Mutational analysis of a nanobody against an Aciduliprofundum exosome subunit

The target was an exosome subunit from Aciduliprofundum, with the sequence: MIKYIYFRCFAHATEDIDKVRKAFKFITQKDNFKEREEKGYYGNKIIILETKITKKNEVVEFWRRMKDYGIVDEILPMLDEIVDEQGMLYLRFDKQQAYLEKLALTIHGDSIAMHAKLESYPMKKGKAISNFKKFVEEI

Starting nanobody, numbered sequentially along the chain: EVQLVESGGGLVQPGGSLRLSCAASGGPLRHFYIGWFRQAPGKEREFVAAIDGSSGITAYADSVKGRFTISADNSKNTAYLQMNSLKPEDTAVYYCAKGAGEFAEDWGQGTLVTVSS

Modelled complex:
Amino acid sequence: MIKYIYFRCFAHATEDIDKVRKAFKFITQKDNFKEREEKGYYGNKIIILETKITKKNEVVEFWRRMKDYGIVDEILPMLDEIVDEQGMLYLRFDKQQAYLEKLALTIHGDSIAMHAKLESYPMKKGKAISNFKKFVEEI
Amino acid sequence: EVQLVESGGGLVQPGGSLRLSCAASGGPLRHFYIGWFRQAPGKEREFVAAIDGSSGITAYADSVKGRFTISADNSKNTAYLQMNSLKPEDTAVYYCAKGAGEFAEDWGQGTLVTVSS
């Protein structure tokens, strides 16, 4: 039903990297995520955190957790807006709330960004959405 | 899969400018981190610049900082790389991709930039 889940987050030079790491671990439940240092527009340091969930049991566990926290209920009426024509589902989680161990969706760009590849055969947005609804109902 | 198509490459003299485009289809650019990479003959592909389509946060390799500017126009679903003060060592095939790190995917076909007198 879901091929993978990808996560990405930035830590700016003015942020406490350990707090950003804690927030990222809380959302992703991954300890072994990748970190990479780059330079920003003004030459400031930016650290990019990334991870991907590909194991079926971990994908199921992530979405059960989203269901338990009420995130699934929050996104179900919005699926047509947050799923693209290729079956990619997009969410963003608030970094501050995640540091405080709370799952909160946000529209802010500076967030913990997530996308999940929804499967369908043939690949159609409507079919992918229908399959996702069935998946989250059954878990 | 997001489809990415690069354009805008060409021949330019040292000190000149070019603007590359990375047009995206199959998904809205505002959700992606779009990276530009380049590969010179006989060298490994290297990171050039990246932008997060939603936040506008940018990142640059040290070799291009101050000379290159990455931007995005979400209404046109296109990312741009403005390259100023071009040098012969900027000669390469330039690629865009979804992502900017180890997980970069959906690579374009590339556009050739040649900086030569």
């Amino acid at each position: 039903m879901i091929k993978y889940i990808y996560f990405r987050c930035f830590a700016h030079a003015t942020e406490d990297i350990d707090k950003v790491r804690k927030a990222f671990k809380f959302i992703t439940q991954k300890d072994n995520f990748k970190e990479r240092e780059e330079k920003g527009y003004y030459g400031n340091k930016i650290i990019i955190l990334e991870t991907k969930i590909t194991k079926k049991n971990e994908v199921v566990e992530f979405w059960r957790r989203m269901k338990d926290y009420g995130i699934v209920d929050e996104i179900l009426p919005m699926l047509d807006e947050i799923v693209d024509e290729q079956g990619m589902l997009y969410l963003r989680f608030d970094k501050q709330q995640a540091y405080l161990e709370k799952l909160a969706l946000t529209i802010h760009g500076d967030s913990i960004a997530m996308h999940a590849k929804l499967e369908s055969y043939p690949m159609k947005k409507g079919k992918a959405i229908s399959n996702f609804k069935k998946f989250v109902e059954e878990i | 899969e997001v489809q990415l198509v690069e354009s805008g490459g060409g021949l330019v003299q040292p000190g000149g400018s070019l603007r590359l485009s990375c047009a995206a289809s199959g998904g809205p650019l505002r959700h992606f981190y779009i990276g530009w990479f380049r590969q010179a003959p006989g060298k490994e592909r290297e990171f050039v610049a990246a932008i997060d389509g939603s936040s506008g946060i940018t990142a640059y390799a040290d070799s291009v900082k101050g000379r290159f500017t990455i931007s995005a126009d979400n209404s046109k679903n296109t990312a741009y790389l403005q390259m100023n003060s071009l040098k012969p060592e900027d000669t390469a095939v330039y690629y865009c991709a979804k992502g900017a790190g180890e997980f970069a995917e959906d690579w374009g076909q590339g556009t050739l930039v040649t900086v030569s007198s």

All structures and binding outcomes described here were computed, and none was measured experimentally.

1. The first mutant carried S55→N in the nanobody's CDR2, where serine lay against target G109. The mutation was predicted to be deleterious, and the starting sequence remained the working design. No reliable pose emerged, but the larger amide may have been hard to fit so near the target's backbone.

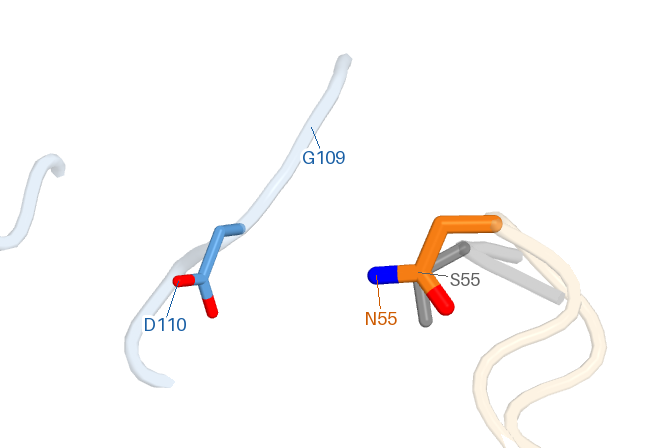
S55→N beside target G109 and D110, with the old side chain gray, the new one orange and target residues blue. Here and below, any dashes link polar atoms that lie close in one sampled model; the text follows the consensus of the predictions, so the two can differ.

2. H31→N in CDR1 was combined with S54→L in CDR2. The histidine had rested on target Y90, while the serine only grazed target R92 and G109. Predicted affinity increased, and this mutant became the working design. Asparagine kept the Y90 contact, and leucine now packed against R92 and G109. The added nonpolar surface was a plausible cause, although neither mutation was tested alone.

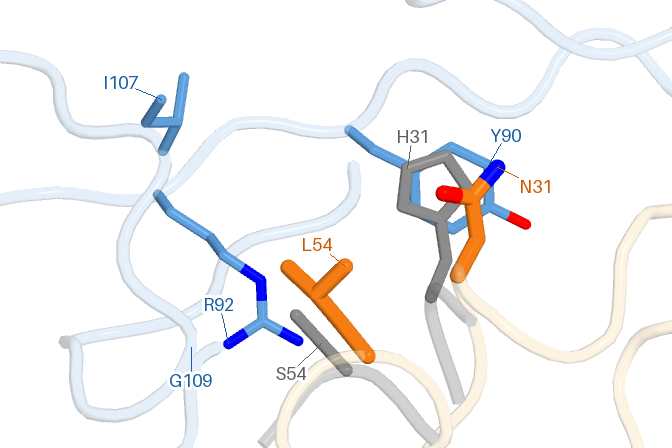
S54→L and H31→N with target Y90, R92, I107 and G109.

3. In CDR3, E105→D shortened a glutamate that hydrogen-bonded to target Y4 and formed a salt bridge with target K52. The calculation disfavored it, and glutamate was kept. The complex could not be modelled with confidence. Since aspartate preserves the charge, the likely shortcoming was reach.

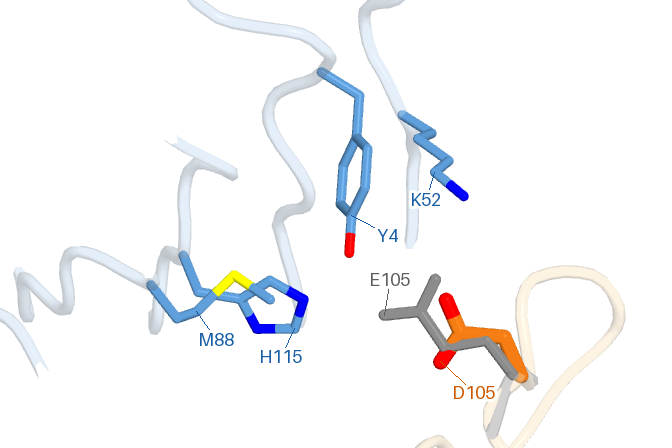
E105→D with target Y4, K52, M88 and H115.

4. L54→P replaced the CDR2 leucine lying against target R92 and G109. This mutant was predicted to bind worse and was discarded. Its pose was uncertain, but proline offers less reach and restricts the backbone, either of which could have disturbed the loop's fit.

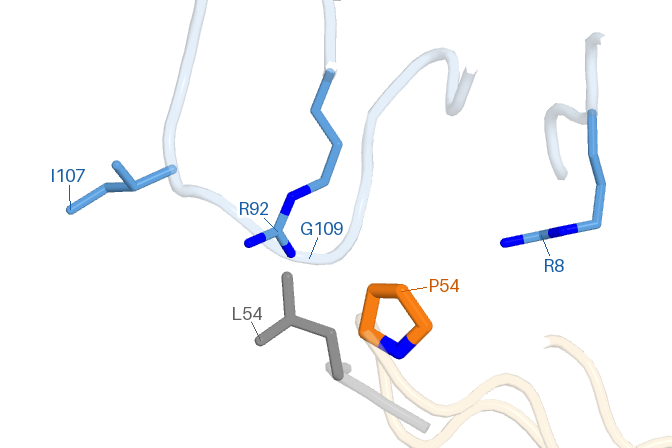
L54→P with target R8, R92, I107 and G109.

5. E105→Y put an aromatic ring in place of the CDR3 glutamate that engaged target Y4 and K52. Predicted affinity decreased, so the working design stood. No dependable pose was found. Tyrosine can hydrogen-bond, but its bulk and lack of charge probably made it a poor substitute.

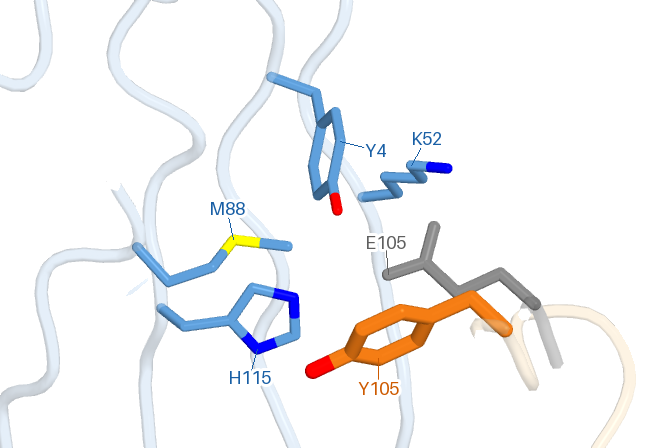
E105→Y with target Y4, K52, M88 and H115.

6. G26→K in CDR1 was paired with E105→L in CDR3. The glycine had skimmed target D84, E85 and Q86, and the glutamate had made its polar contacts with target Y4 and K52. The pair was predicted to be severely damaging and was dropped. No credible pose resulted. Leucine could supply neither polar contact, consistent with the earlier losses at 105, though the lysine may also have contributed.

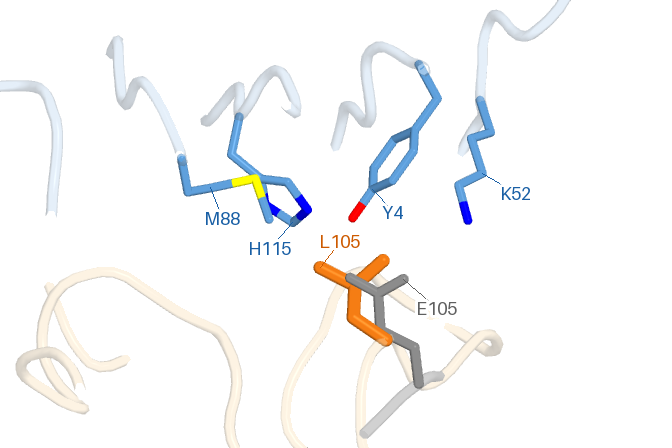
E105→L, laid onto the working design's pose, with target Y4, K52, M88 and H115.

7. The CDR2 mutation I57→L altered a side chain that lay across target F10, H12 and D110. It was predicted to be deleterious and was not retained. Leucine touched the same residues, so the contacts did not explain the difference; the position of the side-chain branch may have mattered.

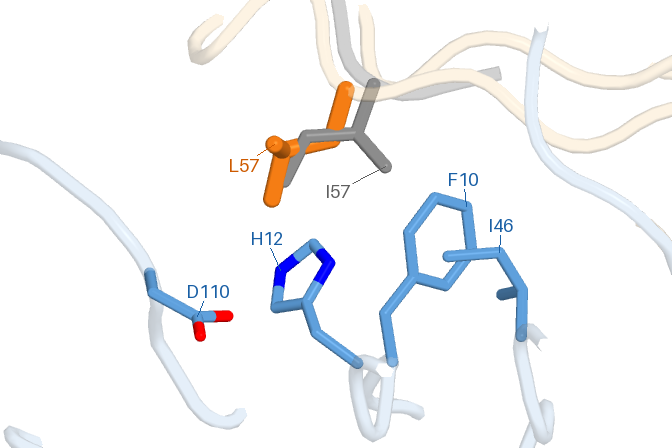
I57→L with target F10, H12, I46 and D110.

8. N31→I exchanged the CDR1 asparagine on target Y90 for a hydrophobic residue. Predicted affinity fell sharply, and asparagine stayed. Without a trustworthy pose the cause was unclear, but isoleucine branches next to the backbone, unlike histidine or asparagine, and may have strained the loop.

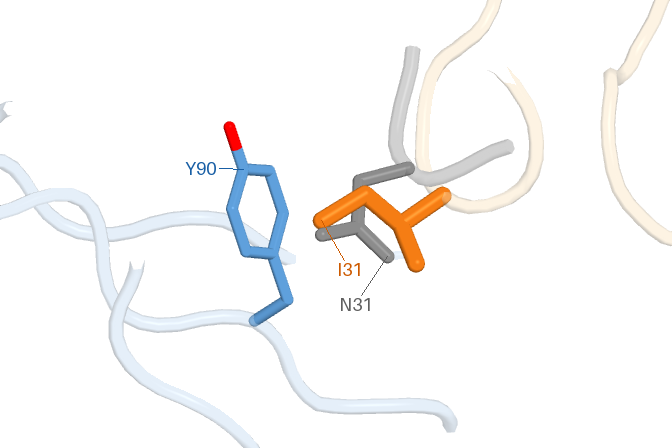
N31→I beside target Y90.

9. T58→A trimmed a CDR2 threonine in marginal contact with target K39, G40, Y41 and I46. The mutation was predicted to be beneficial and entered the working design. Alanine remained near K39, G40 and I46 but no longer reached Y41, while nanobody E102 gained a backbone hydrogen bond to target E50. The benefit may have come indirectly, from a small shift in how the nanobody sat.

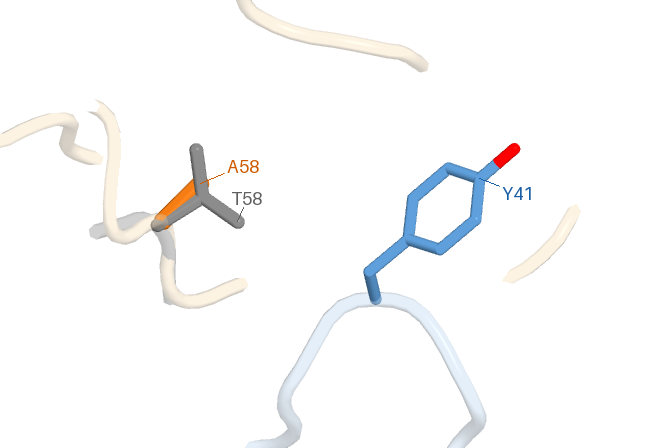
T58→A beside target Y41.

10. This mutant combined Y33→I in CDR1 with D52→Y in CDR2. The tyrosine had packed against target R8 and F10, and the aspartate had formed salt bridges with target R8 and R92. The calculation strongly disfavored the pair, and neither mutation was kept. The pose was unresolved. Replacing the arginines' charge partner with a bulky ring was a likely cause, but the two effects could not be separated.

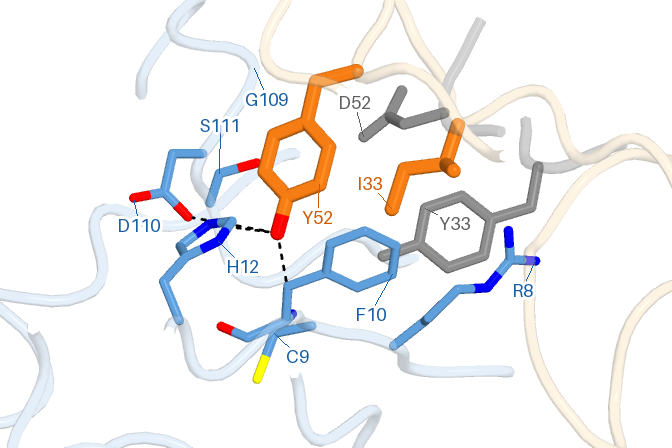
D52→Y and Y33→I with target R8, C9, F10, H12, G109, D110 and S111.

11. A100→P changed a CDR3 alanine whose backbone hydrogen-bonded to target R36. Predicted affinity increased substantially, making this the working design. Proline preserved that bond and added packing against target R8 and I48. In CDR1, R30 and N31 gained backbone hydrogen bonds to target R92 and R8, respectively, and Y33 reached target C9. The ring probably both filled space over the target's strands and steadied CDR3.

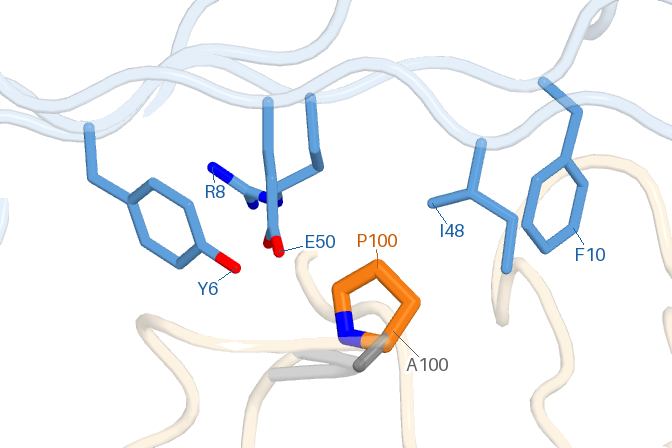
A100→P with target Y6, R8, F10, I48 and E50.

12. Y33→A removed the CDR1 ring that by then covered target R8, C9, F10 and A113. This was predicted to be advantageous and was carried forward. Alanine still touched R8 and F10. Nanobody D52 regained a salt bridge with target R8, while K98 and P100 came to pack on target Y90 and F10, respectively. The bond from nanobody N31 to R8 was lost, as were contacts from framework F47 to target R36 and I48. The smaller residue apparently let its neighbors settle more favorably.

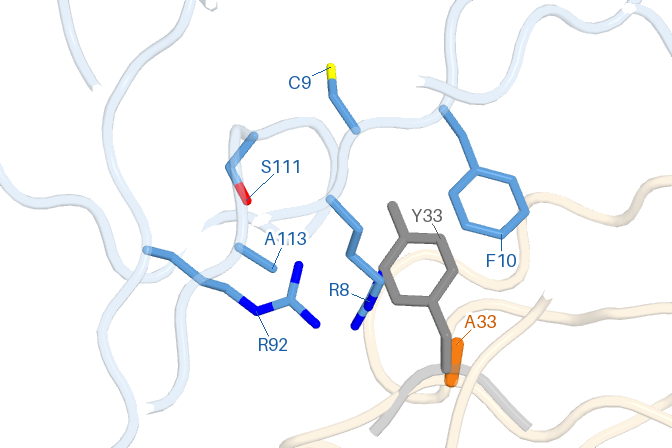
Y33→A with target R8, C9, F10, R92, S111 and A113.

13. G26→N added a side chain in CDR1, where glycine brushed target D84, E85 and Q86. The mutation was predicted to be neutral and was not adopted. Asparagine made only glancing contact with D84 and Q86, suggesting that it gained little at this edge of the interface.

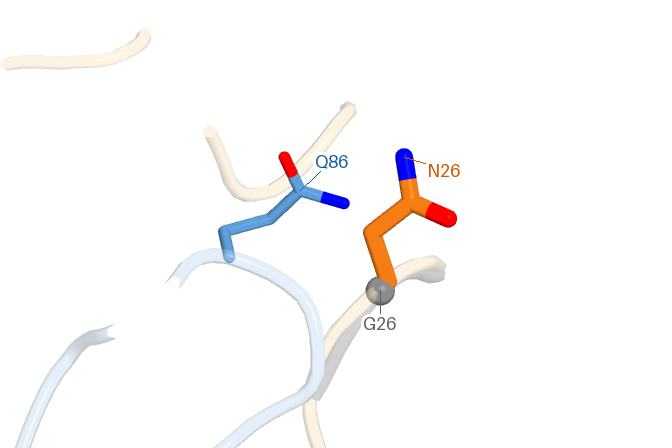
G26→N beside target Q86.

14. In CDR3, G101→A gave a methyl group to a residue that lightly touched target R36 and E50. Predicted affinity was essentially unchanged, and glycine was retained. Alanine packed on R36, and nanobody D52 on target F10. Nanobody E102 traded its salt bridge with target K34 for a backbone hydrogen bond to E50, while P100 lost its bond to R36. These gains and losses seemed to cancel.

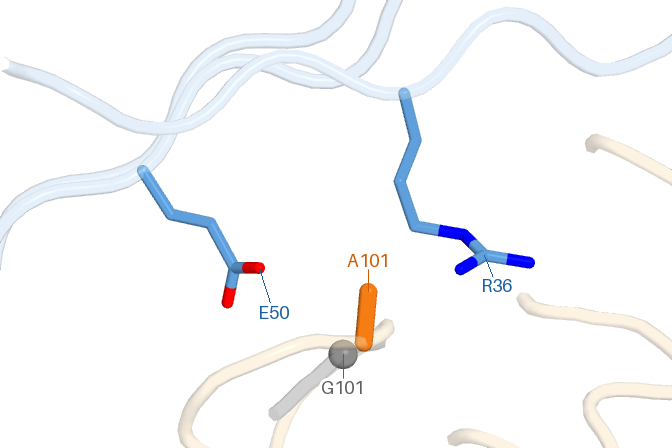
G101→A with target R36 and E50.

15. I57→L in CDR2 returned alongside F103→I in CDR3. The isoleucine had contacted target F10, H12 and D110, and the phenylalanine had spanned target Y6, K34, E50, T51 and K52. The mutant was predicted to bind worse and was set aside. L57 lost D110, I103 kept all the ring's partners, and nanobody F47 gained contact with target R36. Because I57→L had already been disfavored alone, no cost could be assigned specifically to F103→I.

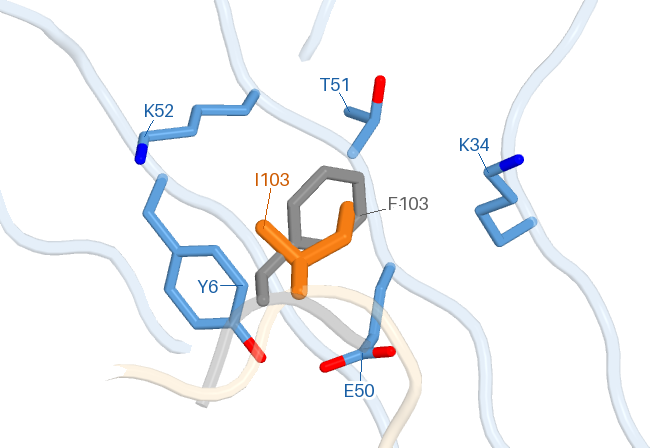
F103→I with target Y6, K34, E50, T51 and K52.

16. S55→A removed the hydroxyl from the CDR2 serine beside target G109. It was predicted to be tolerated but brought no advantage, so serine stayed. Alanine maintained the contact. Taken with the asparagine result, this suggested that small size mattered more here than hydrogen bonding.

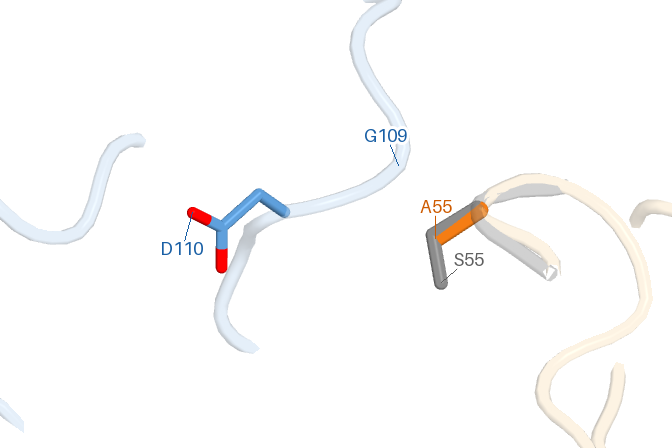
S55→A with target G109 and D110.

17. I57→P and A59→L were made together in CDR2, where isoleucine met target F10, H12 and D110 and alanine met target I46. Predicted affinity decreased, and both were rejected. Leucine spread over target F10, E38, I46 and I48, and nanobody D62 formed a salt bridge with target K39. However, P57 lost D110, and nanobody S55 and P100 lost target G109 and E50, respectively. Either proline's constraint or leucine's bulk could have displaced the loop.

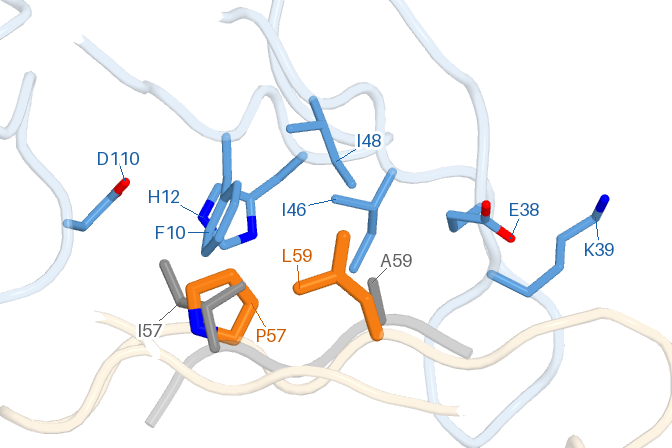
A59→L and I57→P with target F10, H12, E38, K39, I46, I48 and D110.

18. N31→F in CDR1 was combined with E102→L in CDR3. The asparagine had rested on target Y90, and the glutamate had packed and formed a salt bridge with target K34. The pair was predicted to be neutral, leaving the working design unchanged. Phenylalanine reached target I82 as well as Y90. Leucine still packed on K34 and made a backbone hydrogen bond to target E50, but the salt bridge and nanobody F103's contact with K34 disappeared. The added contacts may have offset these losses.

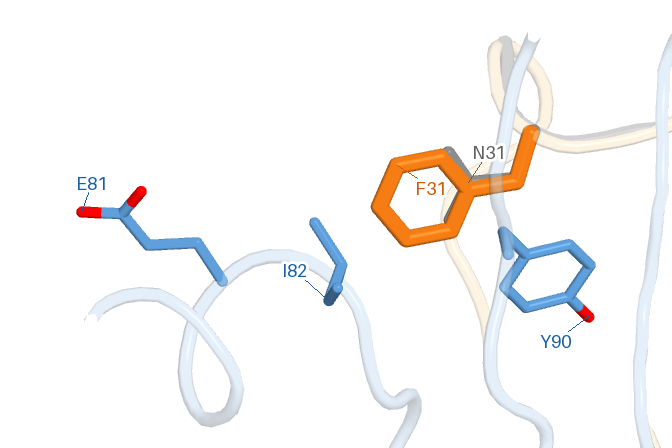
N31→F with target E81, I82 and Y90.

The best design was that of mutant 12, carrying H31→N, Y33→A, S54→L, T58→A and A100→P. It had a confidently modelled interface and was predicted to bind far better than the starting nanobody.

Final sequence: EVQLVESGGGLVQPGGSLRLSCAASGGPLRNFAIGWFRQAPGKEREFVAAIDGLSGIAAYADSVKGRFTISADNSKNTAYLQMNSLKPEDTAVYYCAKGPGEFAEDWGQGTLVTVSS

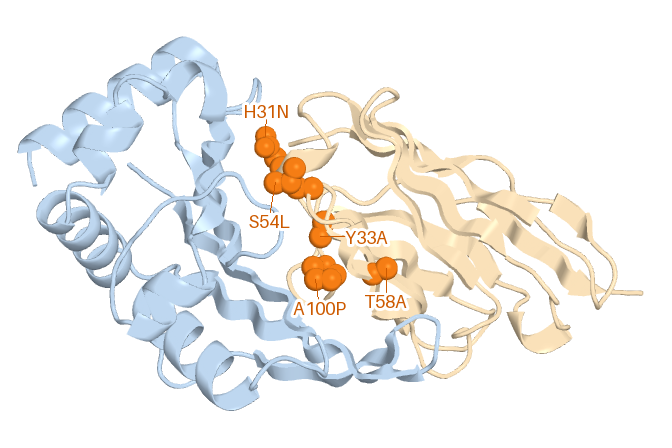
The final complex, with the target pale blue, the nanobody pale orange and side chains differing from the start as orange spheres.

Overall, the predictions favored compact nonpolar residues over the target's strands, together with well-placed acidic groups. Nanobody P100 and A33 suited the surface around target R8, F10 and I48, and alanine was preferred to threonine at 58. CDR2 did best with isoleucine at 57 against target F10 and H12, leucine at 54 against R92, and a small residue at 55 beside G109. Nanobody D52 paired with target R8 and R92, although its role was never isolated. Glutamate, which finally hydrogen-bonded to target Y4 and H115, outperformed every alternative tried at 105. Nanobody F103 covered the patch around target Y6 and K52, N31 and K98 met target Y90, and framework Y60 made a backbone hydrogen bond with target K39.

The calculations argued against shortening or neutralizing nanobody E105, and against isoleucine at 31, proline at 54, asparagine at 55 and leucine at 57. Additional contacts did not reliably raise predicted affinity, and at position 33 a smaller side chain with fewer contacts was favored.